# A minibinder at the helix and strands of an SRPBCC family protein

The surface covered by this 93-residue minibinder had two parts: a largely hydrophobic helix, and neighbouring strands bearing arginine, glutamine and aliphatic side chains. It belonged to an SRPBCC family protein from the Terrabacteria group. Every structure here was computed, and each outcome reflects a model's assessment of the predicted interface rather than a measurement.

Target sequence: MAAIRESIEIERRPEDVFAYLDALARHGEWQQSIVSVQVAGDTPTKVGTRATETRRVGGRQQAVTYEITEHNPPRSFAFRGIDGPIRPVGRGTVEPLGDGSRSRLTLELDFEGHGIGKLLRPMVVRQARKQVPQDHQRLKQRLESGAA

Starting binder: SNVTVDIEKKLLEKSESEDGAGQLYEFRFVVRLPDGRVFRVPVPAKAEKNEEEFNAKMILKLIDKLAEQDKDAGRQLVNFLSFYLSEYLKDRQ

Folding the sequences together gives this model.
Amino acid sequence: MAAIRESIEIERRPEDVFAYLDALARHGEWQQSIVSVQVAGDTPTKVGTRATETRRVGGRQQAVTYEITEHNPPRSFAFRGIDGPIRPVGRGTVEPLGDGSRSRLTLELDFEGHGIGKLLRPMVVRQARKQVPQDHQRLKQRLESGAA
Amino acid sequence: SNVTVDIEKKLLEKSESEDGAGQLYEFRFVVRLPDGRVFRVPVPAKAEKNEEEFNAKMILKLIDKLAEQDKDAGRQLVNFLSFYLSEYLKDRQ
């Protein structure tokens, strides 16, 4: 069972929602703490794609490299962190609603603690539970306003 | 890519009670700095009920003890951990 599970409805087709989520380099547009995301290689996203995201919290920056472990556009994706003391593990699903002009996005997120990360994990989870809903609302707003 | 901190744990004393409340552990931290220096930092601790407070106390003790060994190493560890700790400290005010 994931530490964080959040579902929202978005007034956009699943293809539009998934395409924006799949634009890894644009994640800083809706995730407040992301400074940048550097995607390895120049191929379209697929299983095995790696990206390094840099986040800033409290004036400090940390980078995490993650790998895509599931990629089924426009329905689902998953990823896992491969380095650092706190490694995210996440999954997203995009379901069509109504006549397919709207979507339900469900995001699941957890963290693996490695080394000192085992001591840090409870704090990280608690902070993520506060931040994810805010990021989710920005994602929704950008998609619905056409800014995505 | 920066600082790494690994943990080794050793039970020092065993409580005769069944709940483990008197158990004493030595957490042995291995702190590796980007410049290649390695510090071994033993931190004794008792089991506690509240995991988050236990973890926070251990981290603070680690920082203090590393700084006693080497102030620059302590500073680098604080900088590394501050990413994770800053929101925790705000929440406890």
């Amino acid at each position: 069972m994931a530490a964080i599970r959040e579902s929202i409805e978005i007034e956009r087709r699943p293809e539009d929602v998934f395409a924006y989520l799949d634009a890894l380099a644009r994640h800083g547009e809706w995730q407040q703490s992301i400074v940048s995301v550097q995607v390895a290689g120049d191929t379209p996203t697929k299983v095995g794609t790696r990206a390094t995201e840099t986040r800033r919290v409290g004036g400090r920056q940390q980078a995490v490299t993650y790998e895509i472990t599931e990629h089924n556009p426009p329905r689902s994706f998953a990823f896992r962190g491969i380095d650092g003391p706190i490694r995210p593990v996440g999954r997203g699903t995009v379901e069509p609603l109504g006549d397919g002009s709207r979507s339900r996005l469900t995001l699941e997120l957890d963290f693996e603690g490695h080394g000192i990360g085992k001591l840090l994990r409870p704090m990280v989870v608690r902070q993520a539970r506060k931040q994810v809903p805010q990021d989710h609302q920005r994602l929704k707003q950008r998609l619905e306003s056409g800014a995505a | 890519s920066n600082v790494t901190v690994d943990i080794e744990k050793k039970l020092l004393e065993k409580s005769e009670s069944e709940d483990g409340a008197g158990q004493l552990y030595e957490f042995r931290f291995v702190v590796r700095l980007p410049d290649g220096r390695v510090f071994r930092v033993p931190v004794p601790a008792k089991a506690e009920k509240n995991e988050e407070e236990f973890n926070a106390k251990m981290i603070l003790k680690l920082i203090d003890k590393l700084a006693e060994q080497d102030k620059d190493a302590g500073r680098q560890l604080v900088n590394f951990l501050s990413f994770y700790l800053s929101e925790y400290l705000k929440d406890r005010q």

Below, target residues are marked as such, and all others belong to the binder. Each step applied its swaps to the running best, initially the starting binder.

## The second helix and the target's strands

Step 1 combined F83Q and Y84H and ranked far lower. F83, on the binder's second helix, had lain against target R55, R56, V57, R60, Q61 and Q62, whereas glutamine reached only target V57 and Q62. Histidine kept Y84's contact with target L120 but lost target P85 and I86. Both smaller, polar replacements probably buried less surface.

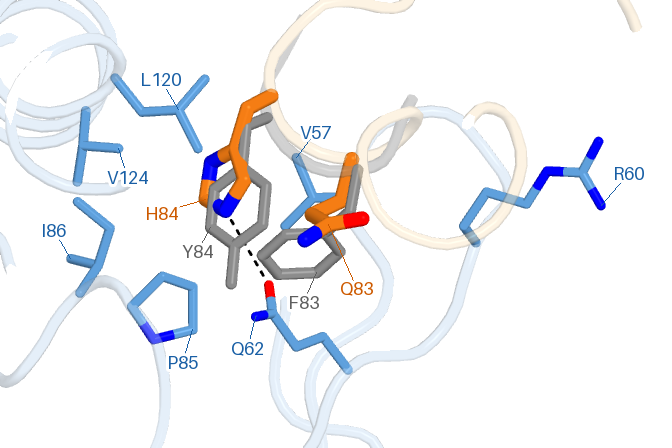
F83Q and Y84H near target V57, Q62, P85 and L120, with old side chains gray, new ones orange and target residues blue. In every panel, a dashed line is a polar contact in that particular model; the text follows the consensus of the predictions, so the two can differ.

In step 2, F29V, F83S and S86H gave a poorer predicted binder. Valine on the second strand fell short of target L119, and serine at 83 retained only target Q62. The loop histidine met target G58, apparently too little compensation for two lost aromatic rings.

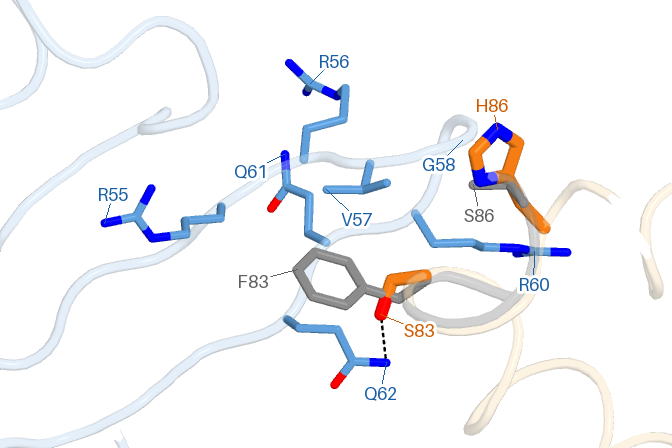
F83S and S86H beside target V57, G58, R60 and Q62.

S82N and Y88F, in step 3, left the ranking about level. Position 82 exchanged a hydrogen bond to target R60 for one to the backbone of target G58. Position 88 lost target M123, while L81 and L85 gained target L120, so gains and losses may have cancelled.

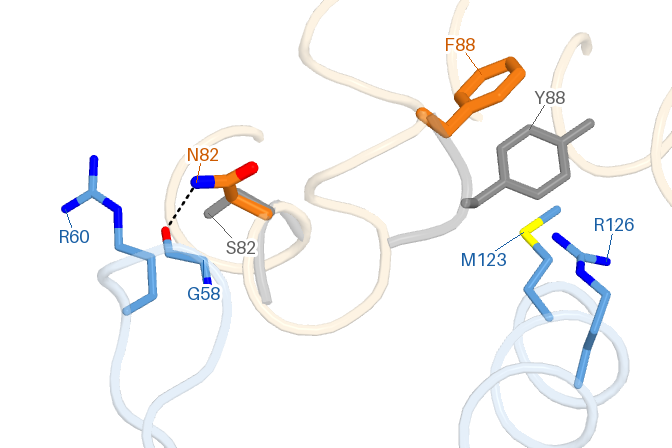
S82N and Y88F with target G58, R60, M123 and R126.

Step 4 paired F83E with D91V and ranked lower. Glutamate might seem suited to arginine-rich strands, yet it touched only target Q62, suggesting that this patch rewarded a broad ring more than an opposite charge. Valine at 91 also removed salt bridges to target R126 and K130.

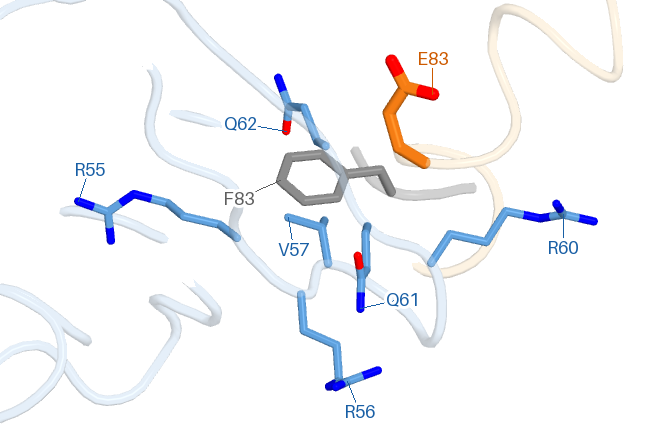
F83E beside target R55, V57, R60 and Q62.

## Across both target surfaces

With N55W, Y84V and D91Q, step 5 produced a much poorer predicted binder. N55, on the first helix, had hydrogen-bonded to the backbone of target L119, Y84 had spanned target P85, I86 and L120, and D91 had supplied salt bridges. The variant could not be placed reliably, so crowding by tryptophan or a gap left by valine remained conjecture.

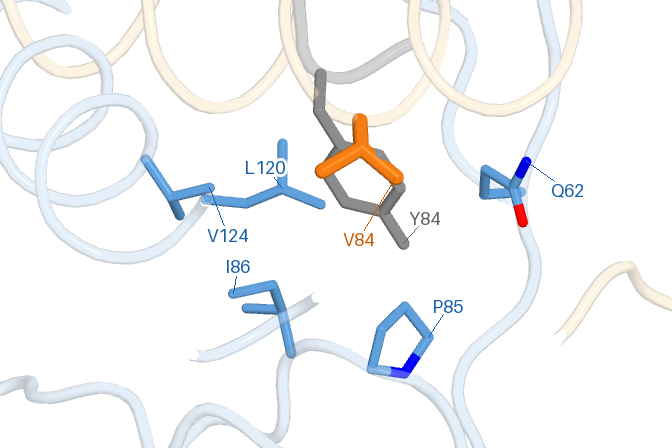
Y84V near target P85, I86 and L120, with the variant laid onto the earlier design's pose.

Step 6, N79H with F80Y, made little difference to the ranking. Histidine preserved the hydrogen bond to target R60, and tyrosine kept both packing and a backbone hydrogen bond with target Q62, though it lost target P85. Each seemed an adequate stand-in.

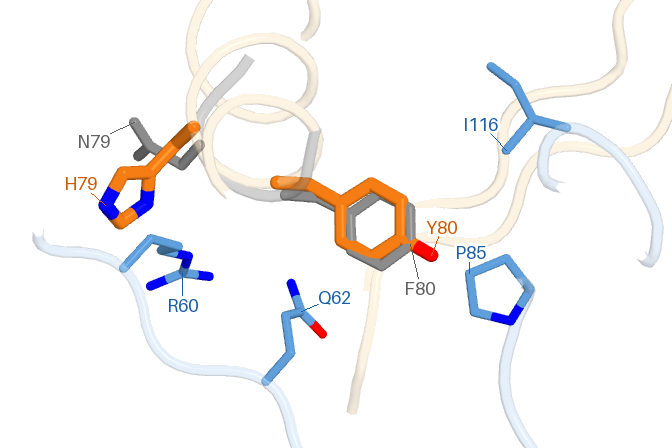
N79H and F80Y with target R60, Q62 and P85.

Step 7 introduced V5I, L81D and E87Y, and the design ranked far lower. V5 had paired backbones with target I116, L81 had rested on that same residue, and E87 had touched target Q127. No dependable arrangement emerged for the variant. Burying aspartate against a hydrophobic helix was a plausible cost, but that swap was never tested alone.

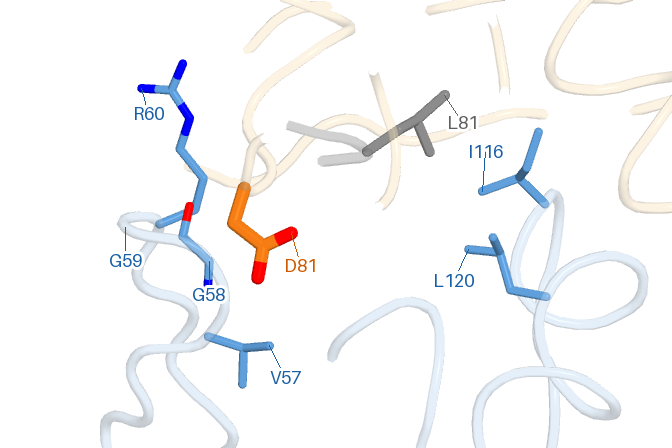
L81D near target R60, I116 and L120, with the variant superposed on the earlier design's pose.

In step 8, I7F, S82Y and Y84H ranked about even with the start, which remained the running best. F7 added target K118, and Y82 lay against target G58 and R60 without serine's hydrogen bond. H84 again lost target P85 and I86, but reached target V124. Either histidine was tolerable, pointing to F83Q in step 1, or the new rings offset its cost.

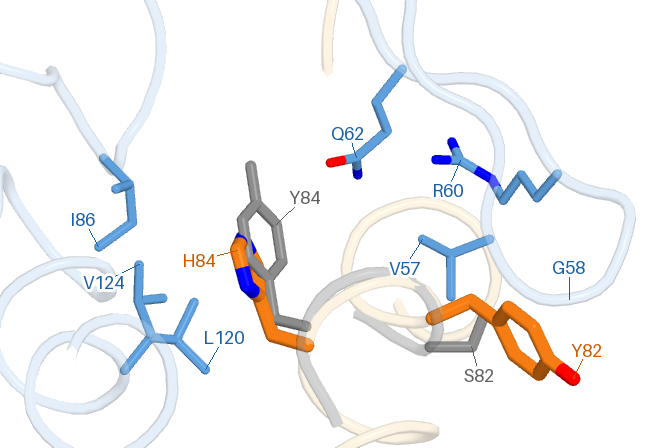
S82Y and Y84H among target G58, R60, L120 and V124.

## The binder's strands and first helix

Step 9 brought I7V, E51L and F80A, giving a better predicted binder that became the running best. V7 kept target G115 but lost target I116 and L119, and A80 only grazed target Q62. Leucine took over glutamate's contact with target P122, perhaps suiting that nonpolar ring better. Y84 gained target V124 and L85 gained target L120, but with so much also lost, the contacts did not clearly explain the improvement.

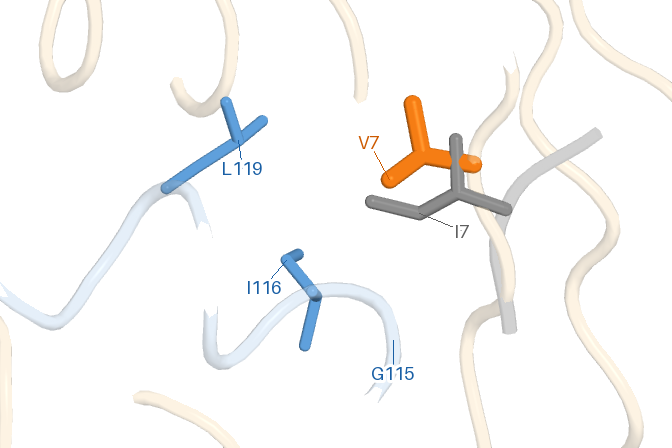
I7V beside target G115, I116 and L119.

D6S and F27W followed in step 10 and ranked far lower. Position 6 lost a marginal contact with target G115, while tryptophan, like phenylalanine before it, only brushed target L119. These small changes did not account for the drop, though the bulkier ring may have strained the binder's fold.

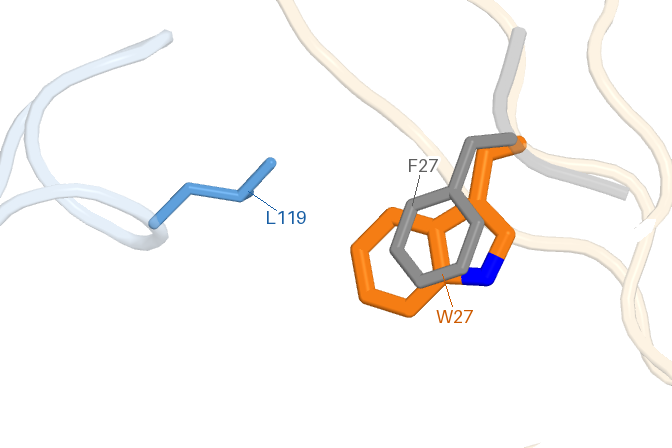
F27W next to target L119.

Step 11, M58V with S86P, ranked higher, and both swaps were carried forward. V58 came just within reach of target L119, and proline skimmed target V57 as serine had. The clearer gains lay elsewhere: F27 settled against target L119, F29 against target I116 and N79 against target R60. The benefit may have been indirect, through repacking or a stiffer loop.

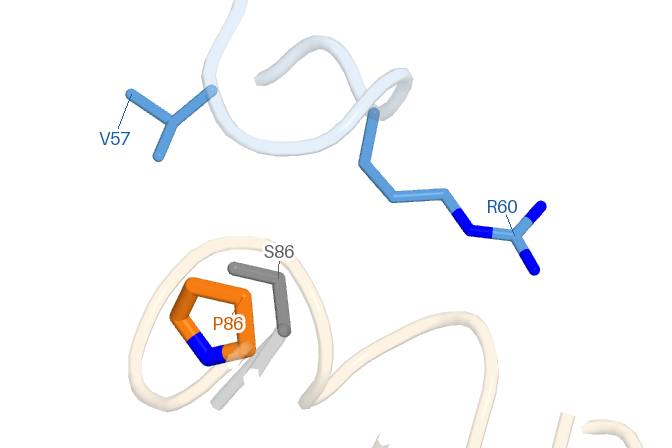
S86P near target V57 and R60.

## The tail and the two helices

In step 12, D91P and R92Y made a much poorer predicted binder. Neither tail position held a stable target contact before or after, yet the binder shifted: V3 replaced V5 as the backbone partner of target I116, and V7 left target G115. Changes away from the contact surface could apparently disturb the register of the first strand.

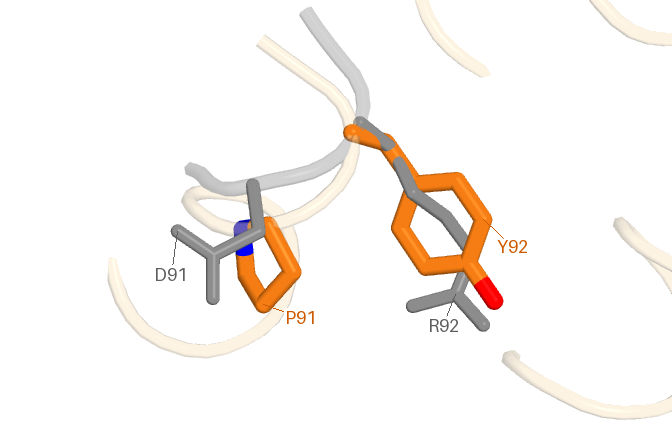
D91P and R92Y, with the old binder laid onto the new pose and no target residue close enough to draw.

Step 13 combined A80F with L85M, ranked higher and became the running best. The restored phenylalanine lay against target Q62 again, and methionine kept leucine's contact with target L120 while extending to target M123. N2 also gained a hydrogen bond to target Q62. A longer, flexible side chain plausibly fitted the target helix better, although either swap could have supplied the gain.

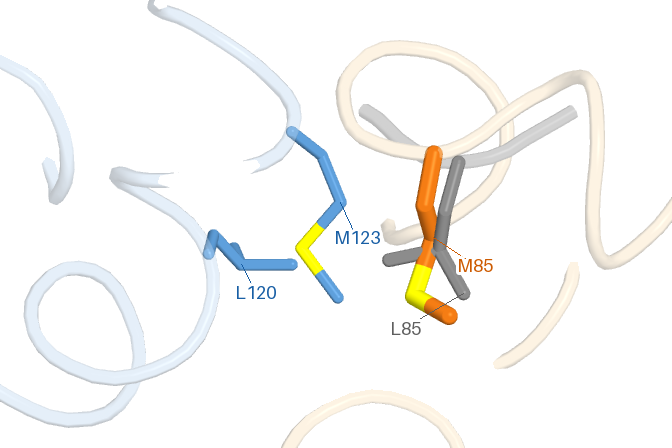
L85M against target L120 and M123.

F83N and Y84I lowered the ranking in step 14. Asparagine hydrogen-bonded to the backbone of target R60 and Q61, but its packing shrank to target V57 and R60. Isoleucine kept target L120 and made a backbone hydrogen bond to target Q127, while losing target Q62, P85, I86 and V124. The new bonds apparently could not replace aromatic coverage.

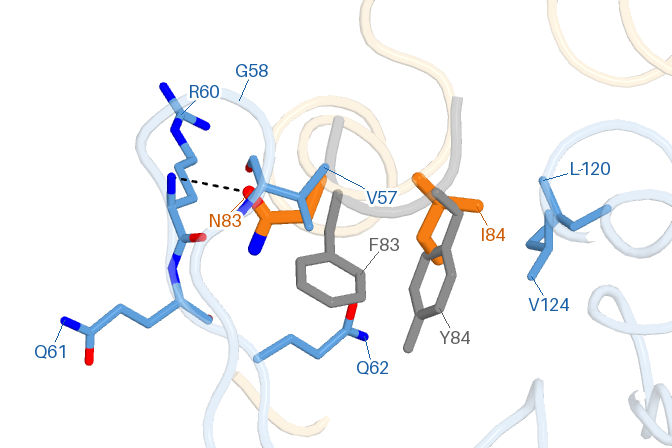
F83N and Y84I with target V57, R60, Q61 and L120.

Step 15, I59L with N79D, left the ranking essentially unchanged and was not kept. Leucine covered target I116, L119 and L120 just as isoleucine had. Aspartate stayed against target R60 without the hydrogen bond, suggesting that this bond contributed little.

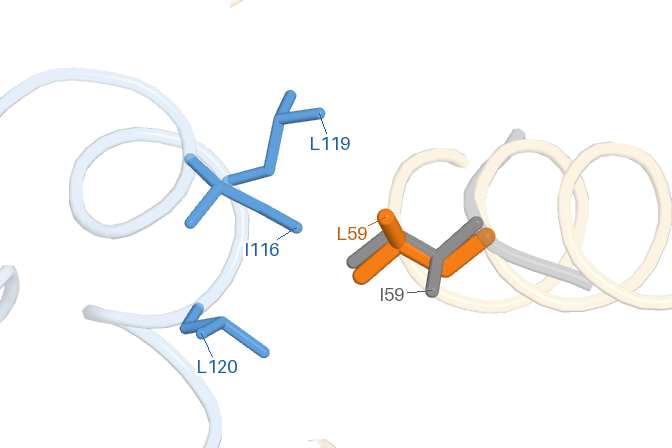
I59L beside target I116, L119 and L120.

## The whole interface

The best design came from step 13 and ranked far higher than the start. It carried I7V, E51L, M58V, L85M and S86P, with position 80 back to phenylalanine.

Final binder: SNVTVDVEKKLLEKSESEDGAGQLYEFRFVVRLPDGRVFRVPVPAKAEKNLEEFNAKVILKLIDKLAEQDKDAGRQLVNFLSFYMPEYLKDRQ

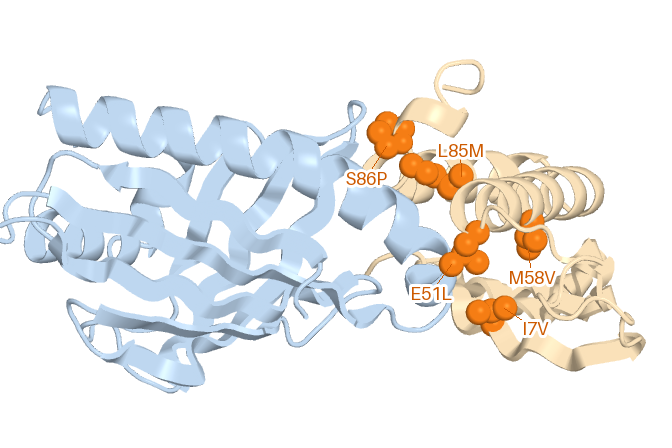
The final complex, with the target pale blue, the binder pale orange and side chains that differ from the start as orange spheres.

The predictions favored phenylalanine at 83, spread across the target's strands, and tyrosine at 84, bridging to its helix. Every design that replaced F83 ranked lower, although each carried other swaps too. Along the target helix, the preferred design placed hydrophobic side chains at 27, 29, 51, 59, 81 and 85. Its polar anchors included V5's backbone pairing with target I116, N55's hydrogen bond to target L119 and E52's salt bridge to target R126.

Positions 7, 79, 80 and 82 accepted some variety. With the caution that swaps always came in groups, the predictions argued against polar residues at 83, aliphatic ones at 84, a charge at 81, tryptophan at 27 or 55, and the proline-tyrosine pair at 91 and 92.